# Changing a nanobody against cytochrome C2

The target is cytochrome C2 from Pseudomonadota.

Target sequence: MQQEIKRYESNARMTRAVQFGDLVFIGGQTSDDEAADIRTQTAQVLSKVDKYLQMVGIDSTRILSAQVWLADIAADYDAMNEVWDEWVPEGHTPARATVQATLASPALRVEIAVVAAK

Starting nanobody, numbered sequentially along the chain: EVQLVESGGGLVQPGGSLRLSCAASGFTFREWKVIGWVRRAPGKGEELVARIGRIFGRTSYADSVKGRFTISADISKNTAYLQMNSLRVEDTAVYYCAKLITFGYPTLSAVAYWGQGTLVTVSS

Co-folded model of the target and the binder:
Amino acid sequence: MQQEIKRYESNARMTRAVQFGDLVFIGGQTSDDEAADIRTQTAQVLSKVDKYLQMVGIDSTRILSAQVWLADIAADYDAMNEVWDEWVPEGHTPARATVQATLASPALRVEIAVVAAK
Amino acid sequence: EVQLVESGGGLVQPGGSLRLSCAASGFTFREWKVIGWVRRAPGKGEELVARIGRIFGRTSYADSVKGRFTISADISKNTAYLQMNSLRVEDTAVYYCAKLITFGYPTLSAVAYWGQGTLVTVSS
């Protein structure tokens, strides 16, 4: 028996949130304000993650894993973490990896994708 | 034991101001990430009206109070505040100080500890 795949906010290239059974995949989120500093970009990215979790009917306490990409990890790791640490629910931290990568545009400083449990 | 004790409630006319205080005991504000204010109006559910993060002092407000209420904290006094200006009859409620597990999405499920509550009545 084949479990249904639910897709939230699709376009021709991608879907922002995909649910398969009890698993929820939220695609990499980036800031819409590319002129903003790392703290503002991180806050906006995490706000988008929260939006898609709510759309599926869950919250950030249900996140299983998080992948964080930073354009310049040496410059931005601590500032990103300050925003992250205020956001991540106490007692419900996900399995997280943080690495450096070239992002889709030069002004983007952070991208975050998560997997959550419904 | 962890306690949050509110004060500063009372009767005020529409357009008036009040300042609520929240004193913490059994922990220090240095040990928490986020403090918020929740209100319950008569016959209605709870609404998270304001929250403040300890690390940067970020604040966020419900649309119903934005521009009129200001949350702040004094870590050295282990006290949080809610300044309420331009009060309306609709602001009548019991106000609770709350320790939140996250600054992120404003959900009541994030409330780890509730205070005792203080009544604010806005009436002519």
């Amino acid at each position: 028996m084949q479990q249904e795949i639910k897709r939230y906010e699709s376009n021709a290239r991608m879907t922002r949130a995909v649910q398969f059974g009890d698993l929820v995949f939220i695609g990499g989120q980036t800031s819409d304000d590319e002129a903003a500093d790392i703290r503002t970009q991180t806050a906006q990215v995490l706000s988008k993650v929260d939006k898609y979790l709510q759309m599926v009917g869950i919250d950030s306490t249900r996140i299983l894993s998080a992948q964080v990409w930073l354009a310049d990890i040496a410059a931005d790791y601590d500032a990103m973490n300050e925003v992250w640490d205020e956001w991540v629910p106490e007692g419900h931290t996900p399995a997280r990896a943080t690495v450096q990568a070239t992002l889709a545009s030069p002004a983007l400083r952070v991208e975050i994708a998560v997997v959550a449990a419904k | 034991e962890v306690q949050l004790v509110e004060s500063g409630g009372g009767l005020v006319q529409p357009g008036g101001s009040l300042r609520l205080s929240c004193a913490a005991s059994g922990f220090t504000f240095r040990e928490w990430k986020v403090i918020g204010w929740v209100r319950r109006a008569p016959g209605k559910g709870e609404e998270l009206v304001a929250r403040i993060g300890r690390i940067f002092g970020r604040t966020s407000y419900a649309d119903s109070v934005k521009g009129r209420f200001t949350i702040s904290a004094d870590i050295s006094k282990n006290t949080a505040y809610l300044q309420m200006n331009s009060l309306r009859v609709e602001d009548t409620a019991v106000y609770y100080c709350a320790k939140l597990i996250t600054f992120g999405y404003p959900t009541l499920s994030a409330v780890a500890y509730w205070g005792q509550g203080t009544l604010v009545t806005v009436s002519s």

All structures and outcomes here are computational predictions about the interface, not measurements.

## W32L+K33R

Is the W32L+K33R variant a weaker or stronger partner than the starting design? Stronger, by prediction, so it becomes the working design.

In the binder's CDR1, position 32 has no lasting target contact before or after. R33 keeps lysine's hydrogen bond to the target's D85 backbone, but loses the bond to V88 and the packing against D85 and E90. Binder R58 also loses its salt bridge to target E86. These losses do not explain the gain, and neither change can be credited alone.

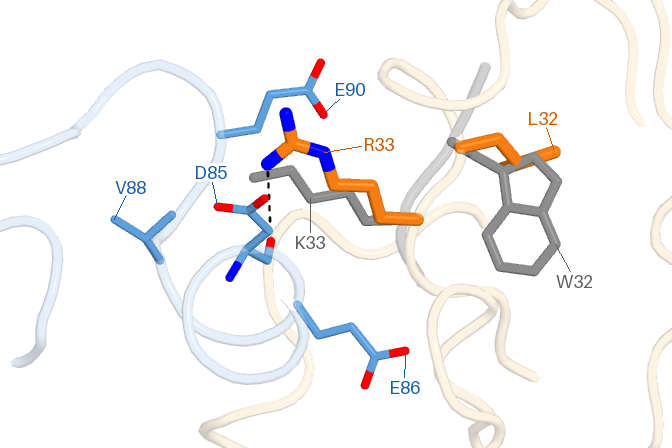
W32L+K33R, with old side chains gray, new ones orange, and target D85, E86, V88 and E90 blue. The close-ups each come from a single predicted structure, whose polar contacts are dashed; the discussion ignores those that don't recur across predictions.

## Y105I

Does the Y105I variant bind less well than the working design? No, it is predicted to bind about as well, and Y105 stays.

Both side chains at this CDR3 position rest against target D59, suggesting that the contact needs no aromatic ring. Binder F56 stops packing against target E86, with little apparent cost.

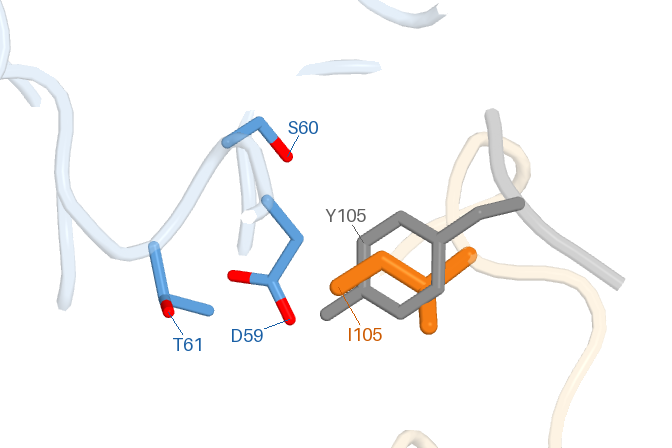
Y105I beside target D59, S60 and T61.

## G53A

For predicted binding, is G53A an improvement or a regression? A large regression.

In CDR2, G53 only grazes target E86, whereas alanine presses against it. Binder R54 loses its backbone hydrogen bond to E86, and binder I55 loses its packing against target E82 and D85. The added methyl probably pushes the loop off this helix.

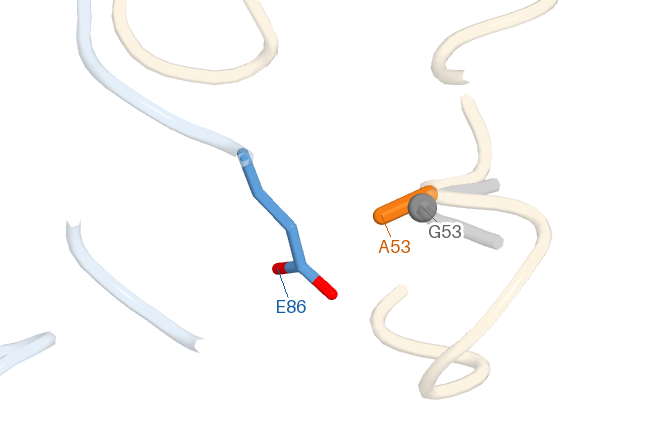
G53A beside target E86.

## G53R+F56S

If the budget covers only variants that improve binding, does G53R+F56S qualify? It does not; predicted binding falls sharply.

The variant cannot be placed reliably, so only the old CDR2 contacts offer clues. Arginine may crowd target E86, while serine removes the ring that F56 lays against target V83 and E86. Either could contribute.

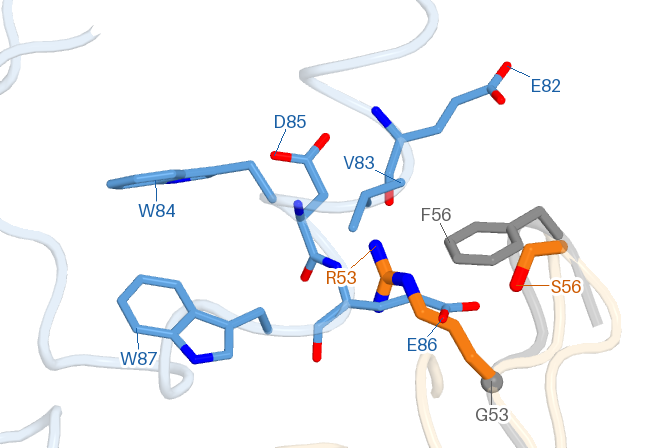
G53R+F56S laid onto the working design's pose, near target V83 and E86.

## T102S

Does T102S make a weaker or stronger partner? Weaker, the prediction suggests.

Like threonine, serine at this CDR3 position hydrogen-bonds to the target's W87 backbone and lies against P89. Binder F56 loses its packing against target E86, but that also happens harmlessly with Y105I. The contacts leave this decline unexplained.

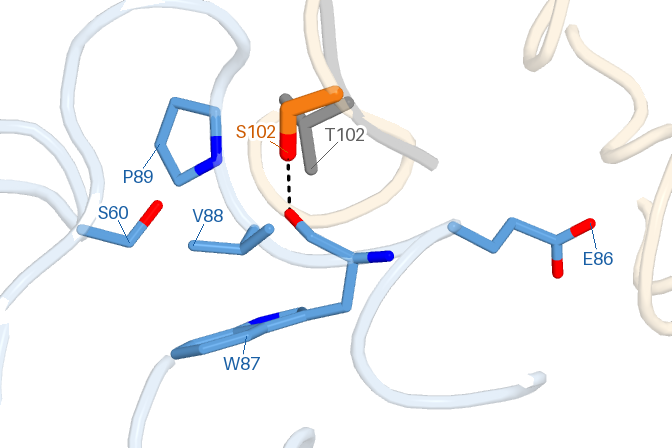
T102S beside target E86, W87 and P89.

## R33K+I101V

Does R33K+I101V bind less well than the working design? Yes, far less well in the model.

Lysine keeps the hydrogen bond to the target's D85 backbone. In CDR3, valine retains both the backbone bond and the packing with target E90 but, one carbon smaller, no longer packs against P89. That lost hydrophobic contact is a plausible cause, though the trial does not isolate it.

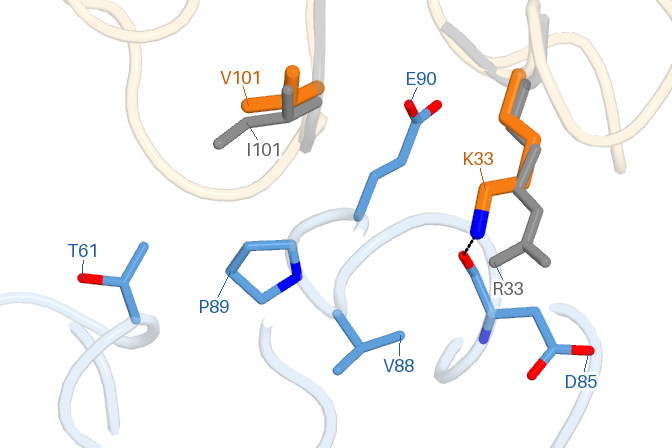
R33K+I101V with target D85, P89 and E90.

## G104R

Is G104R a step forward or back for binding? A long step back, as computed.

G104 in CDR3 lightly brushes target D50 and W87, and the arginine variant has no dependable pose. Although arginine could in principle pair with D50, there is probably too little room for it.

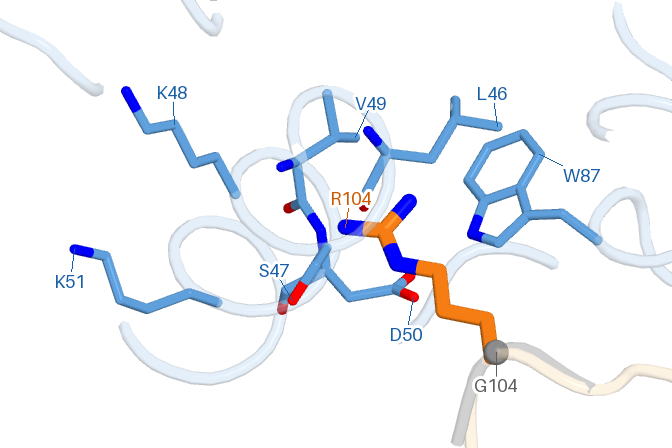
G104R laid onto the working design's pose, near target S47, D50 and W87.

## R58F

Does R58F earn a place on a shortlist reserved for better binders? No; expected binding drops steeply.

In CDR2, R58 lies against target A43, and with phenylalanine no trustworthy complex emerges. A rigid, uncharged ring may be a poor substitute for a flexible, positive side chain on this largely acidic surface.

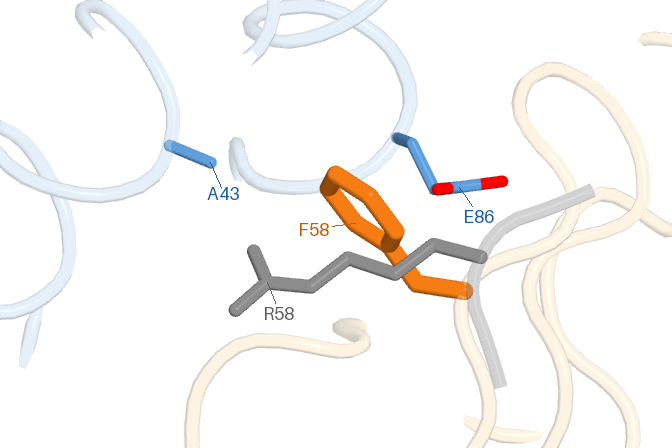
R58F with target A43 and E86.

## F103R+G104R

Is F103R+G104R a weaker or stronger partner? Much weaker, according to the prediction.

Binder F103 packs against target E86 and shares a backbone hydrogen bond with it. The variant's placement is too uncertain to give new contacts. G104R is already very damaging alone, so the trial says little about F103R itself.

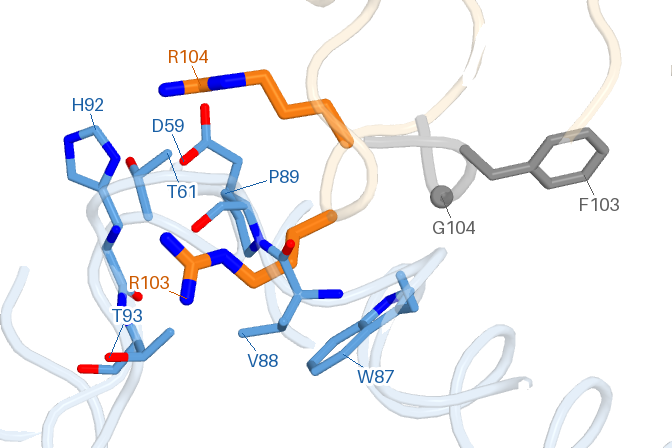
F103R+G104R laid onto the working design's pose, near target D59, W87 and P89.

## E31H+V34R

Does E31H+V34R hold the target less well? Yes, it is predicted to bind far less well.

In CDR1, E31 just skims target E90, and V34 skims target E86. The variant has no reliable binding arrangement. Such faint contacts explain little, although a long arginine replacing a compact valine might disturb the neighboring loops.

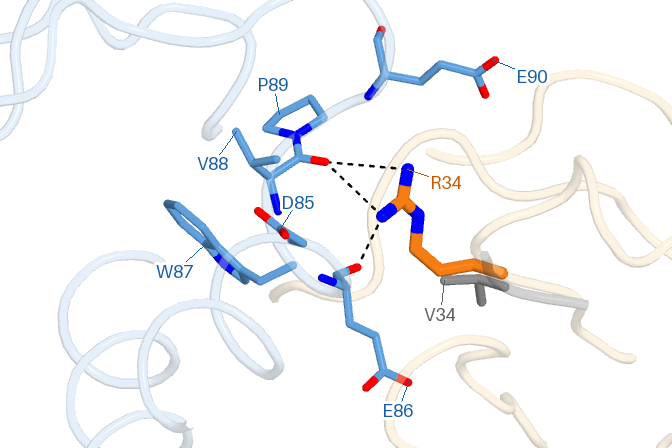
V34R near target D85, E86 and E90.

## Y105R

Is Y105R an improvement or a regression? A regression in modelled binding.

Arginine keeps the packing against target D59 and adds a salt bridge to it, so the contacts alone do not account for the result. The ion pair may fail to repay the cost of stripping water from the charges and fixing a flexible side chain.

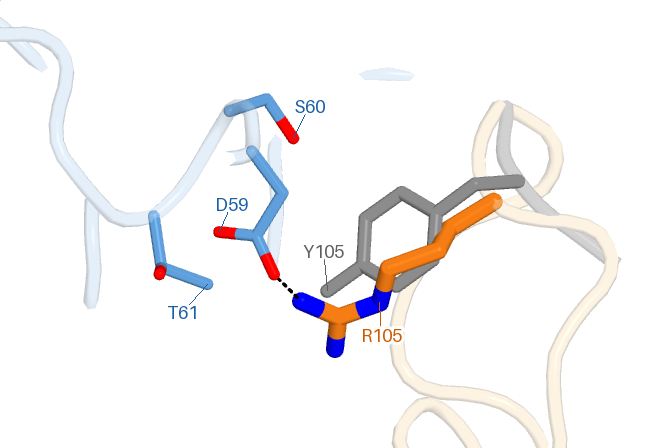
Y105R beside target D59, S60 and T61.

## R33K+G104A

With funds only for improved binders, is R33K+G104A worth making? No; predicted binding goes down.

Here K33 loses the hydrogen bond to the target's D85 backbone and scarcely reaches that residue. A104 packs against target W87, which glycine only brushes. The lost bond or crowding by the methyl could be responsible.

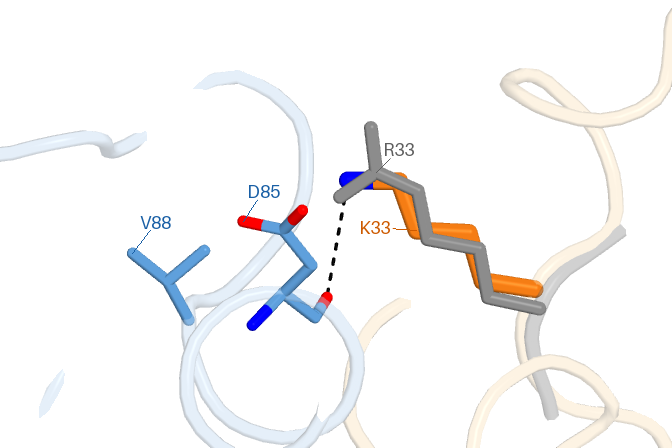
R33K with target D85 and V88.

## F56R+Y105L

Does F56R+Y105L give a weaker or stronger partner? A far weaker one, by computation.

In the working design, F56 rests on target V83 and E86, and Y105 on target D59. The variant yields no convincing pose. Since position 105 tolerates isoleucine, suspicion falls on placing a charge beside hydrophobic V83, but leucine is not tested alone.

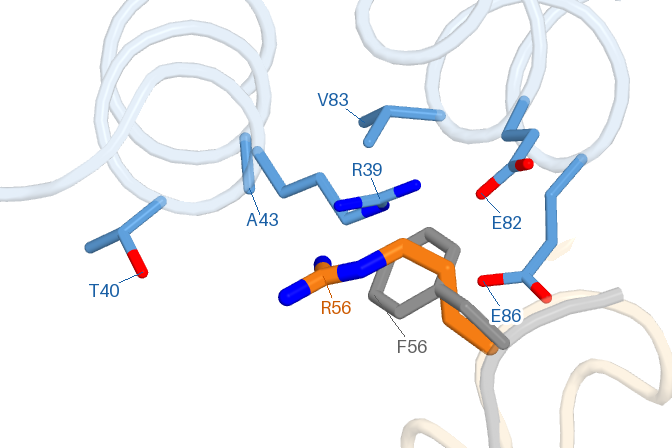
F56R near target R39, V83 and E86.

## K99T+T102V

Does K99T+T102V bind less well than the working design? Yes, predicted binding is much poorer.

In CDR3, K99 forms a salt bridge with target E90, and T102 hydrogen-bonds to the target's W87 backbone. The changes remove both the charge and the hydroxyl at 102, and the variant's pose is uncertain. Losing the salt bridge may matter, but the two effects cannot be separated.

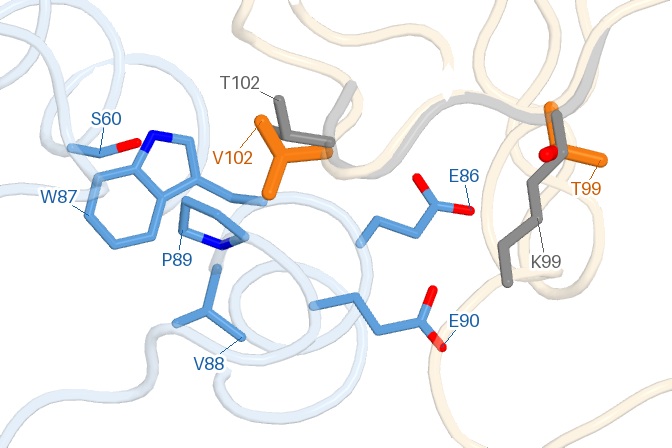
K99T+T102V laid onto the working design's pose, near target W87, P89 and E90.

## R30S+T102G

Is R30S+T102G an improvement or a regression? A predicted improvement, and it becomes the working design.

In CDR1, S30 grazes target E90, where R30 has no lasting contact. G102 gives up threonine's hydrogen bond and packing, only skimming target residues E86 through P89. Binder F56 loses its packing against E86, but binder R58 gains hydrogen bonds to the target's A43 backbone, to S47 and, through its own backbone, to E86. Glycine may let the loops settle differently, though R30S could share the credit.

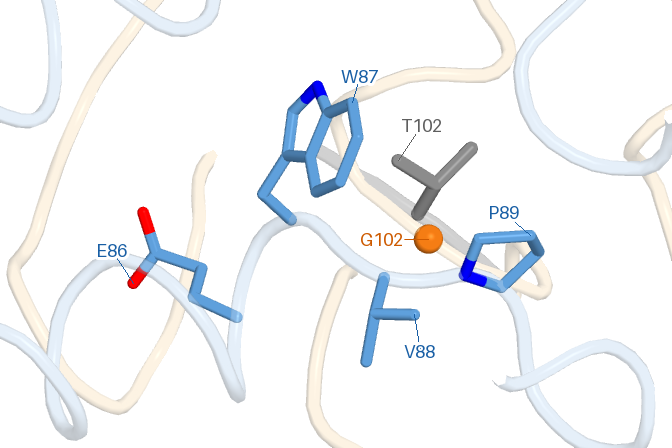
T102G beside target E86, W87, V88 and P89.

## Y105I after R30S+T102G

If only gains in binding merit the expense, does Y105I qualify on this working design? It does; predicted binding rises, and the change is kept.

Y105 now lies against target D59 and T61. Isoleucine keeps both contacts and adds target P89, whose nonpolar ring suits a branched hydrocarbon. The same change is neutral in the earlier trial, so its value apparently depends on how the surrounding loop sits.

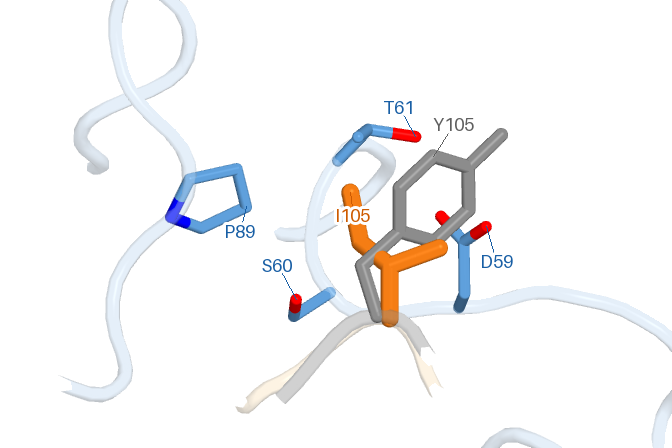
Y105I with target D59, T61 and P89.

## R30S+W32L+K33R+T102G+Y105I

The best design carries these five changes and is predicted to bind far better than the start, with a confidently modelled interface.

Its sequence: EVQLVESGGGLVQPGGSLRLSCAASGFTFSELRVIGWVRRAPGKGEELVARIGRIFGRTSYADSVKGRFTISADISKNTAYLQMNSLRVEDTAVYYCAKLIGFGIPTLSAVAYWGQGTLVTVSS

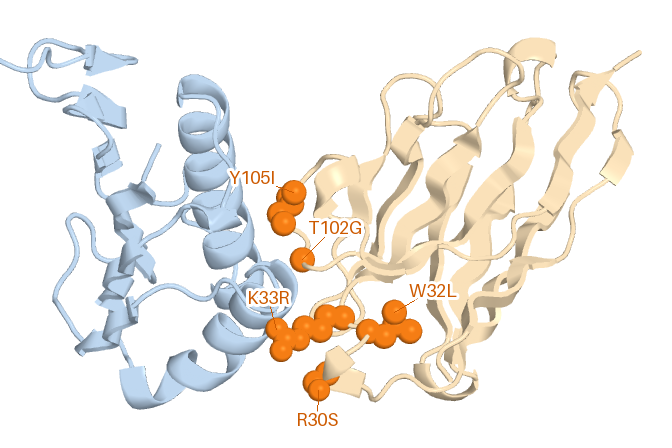
The final complex, with the target pale blue, the binder pale orange and the changed side chains as orange spheres.

The predictions favor a binder whose CDR2 and CDR3 backbones hydrogen-bond to the target's E86, W87 and E90. Around those bonds, they favor hydrophobic side chains on the binder: I55 and F56 against the target helix spanning E82 to E86, F103 against E86, and isoleucines at 101 and 105 against P89. The preferred polar contacts join binder R33 to the target's D85 backbone, binder R58 to target A43 and S47, and binder K99 to target E90.

Glycine is favored at binder positions 53 and 104, where space appears tight, and at 102 when paired with S30. The predictions argue against adding bulk at 53 or 104, replacing R58 with phenylalanine, or adding arginine simply because the target site is acidic: every variant that introduces it at 34, 53, 56, 103, 104 or 105 fares worse.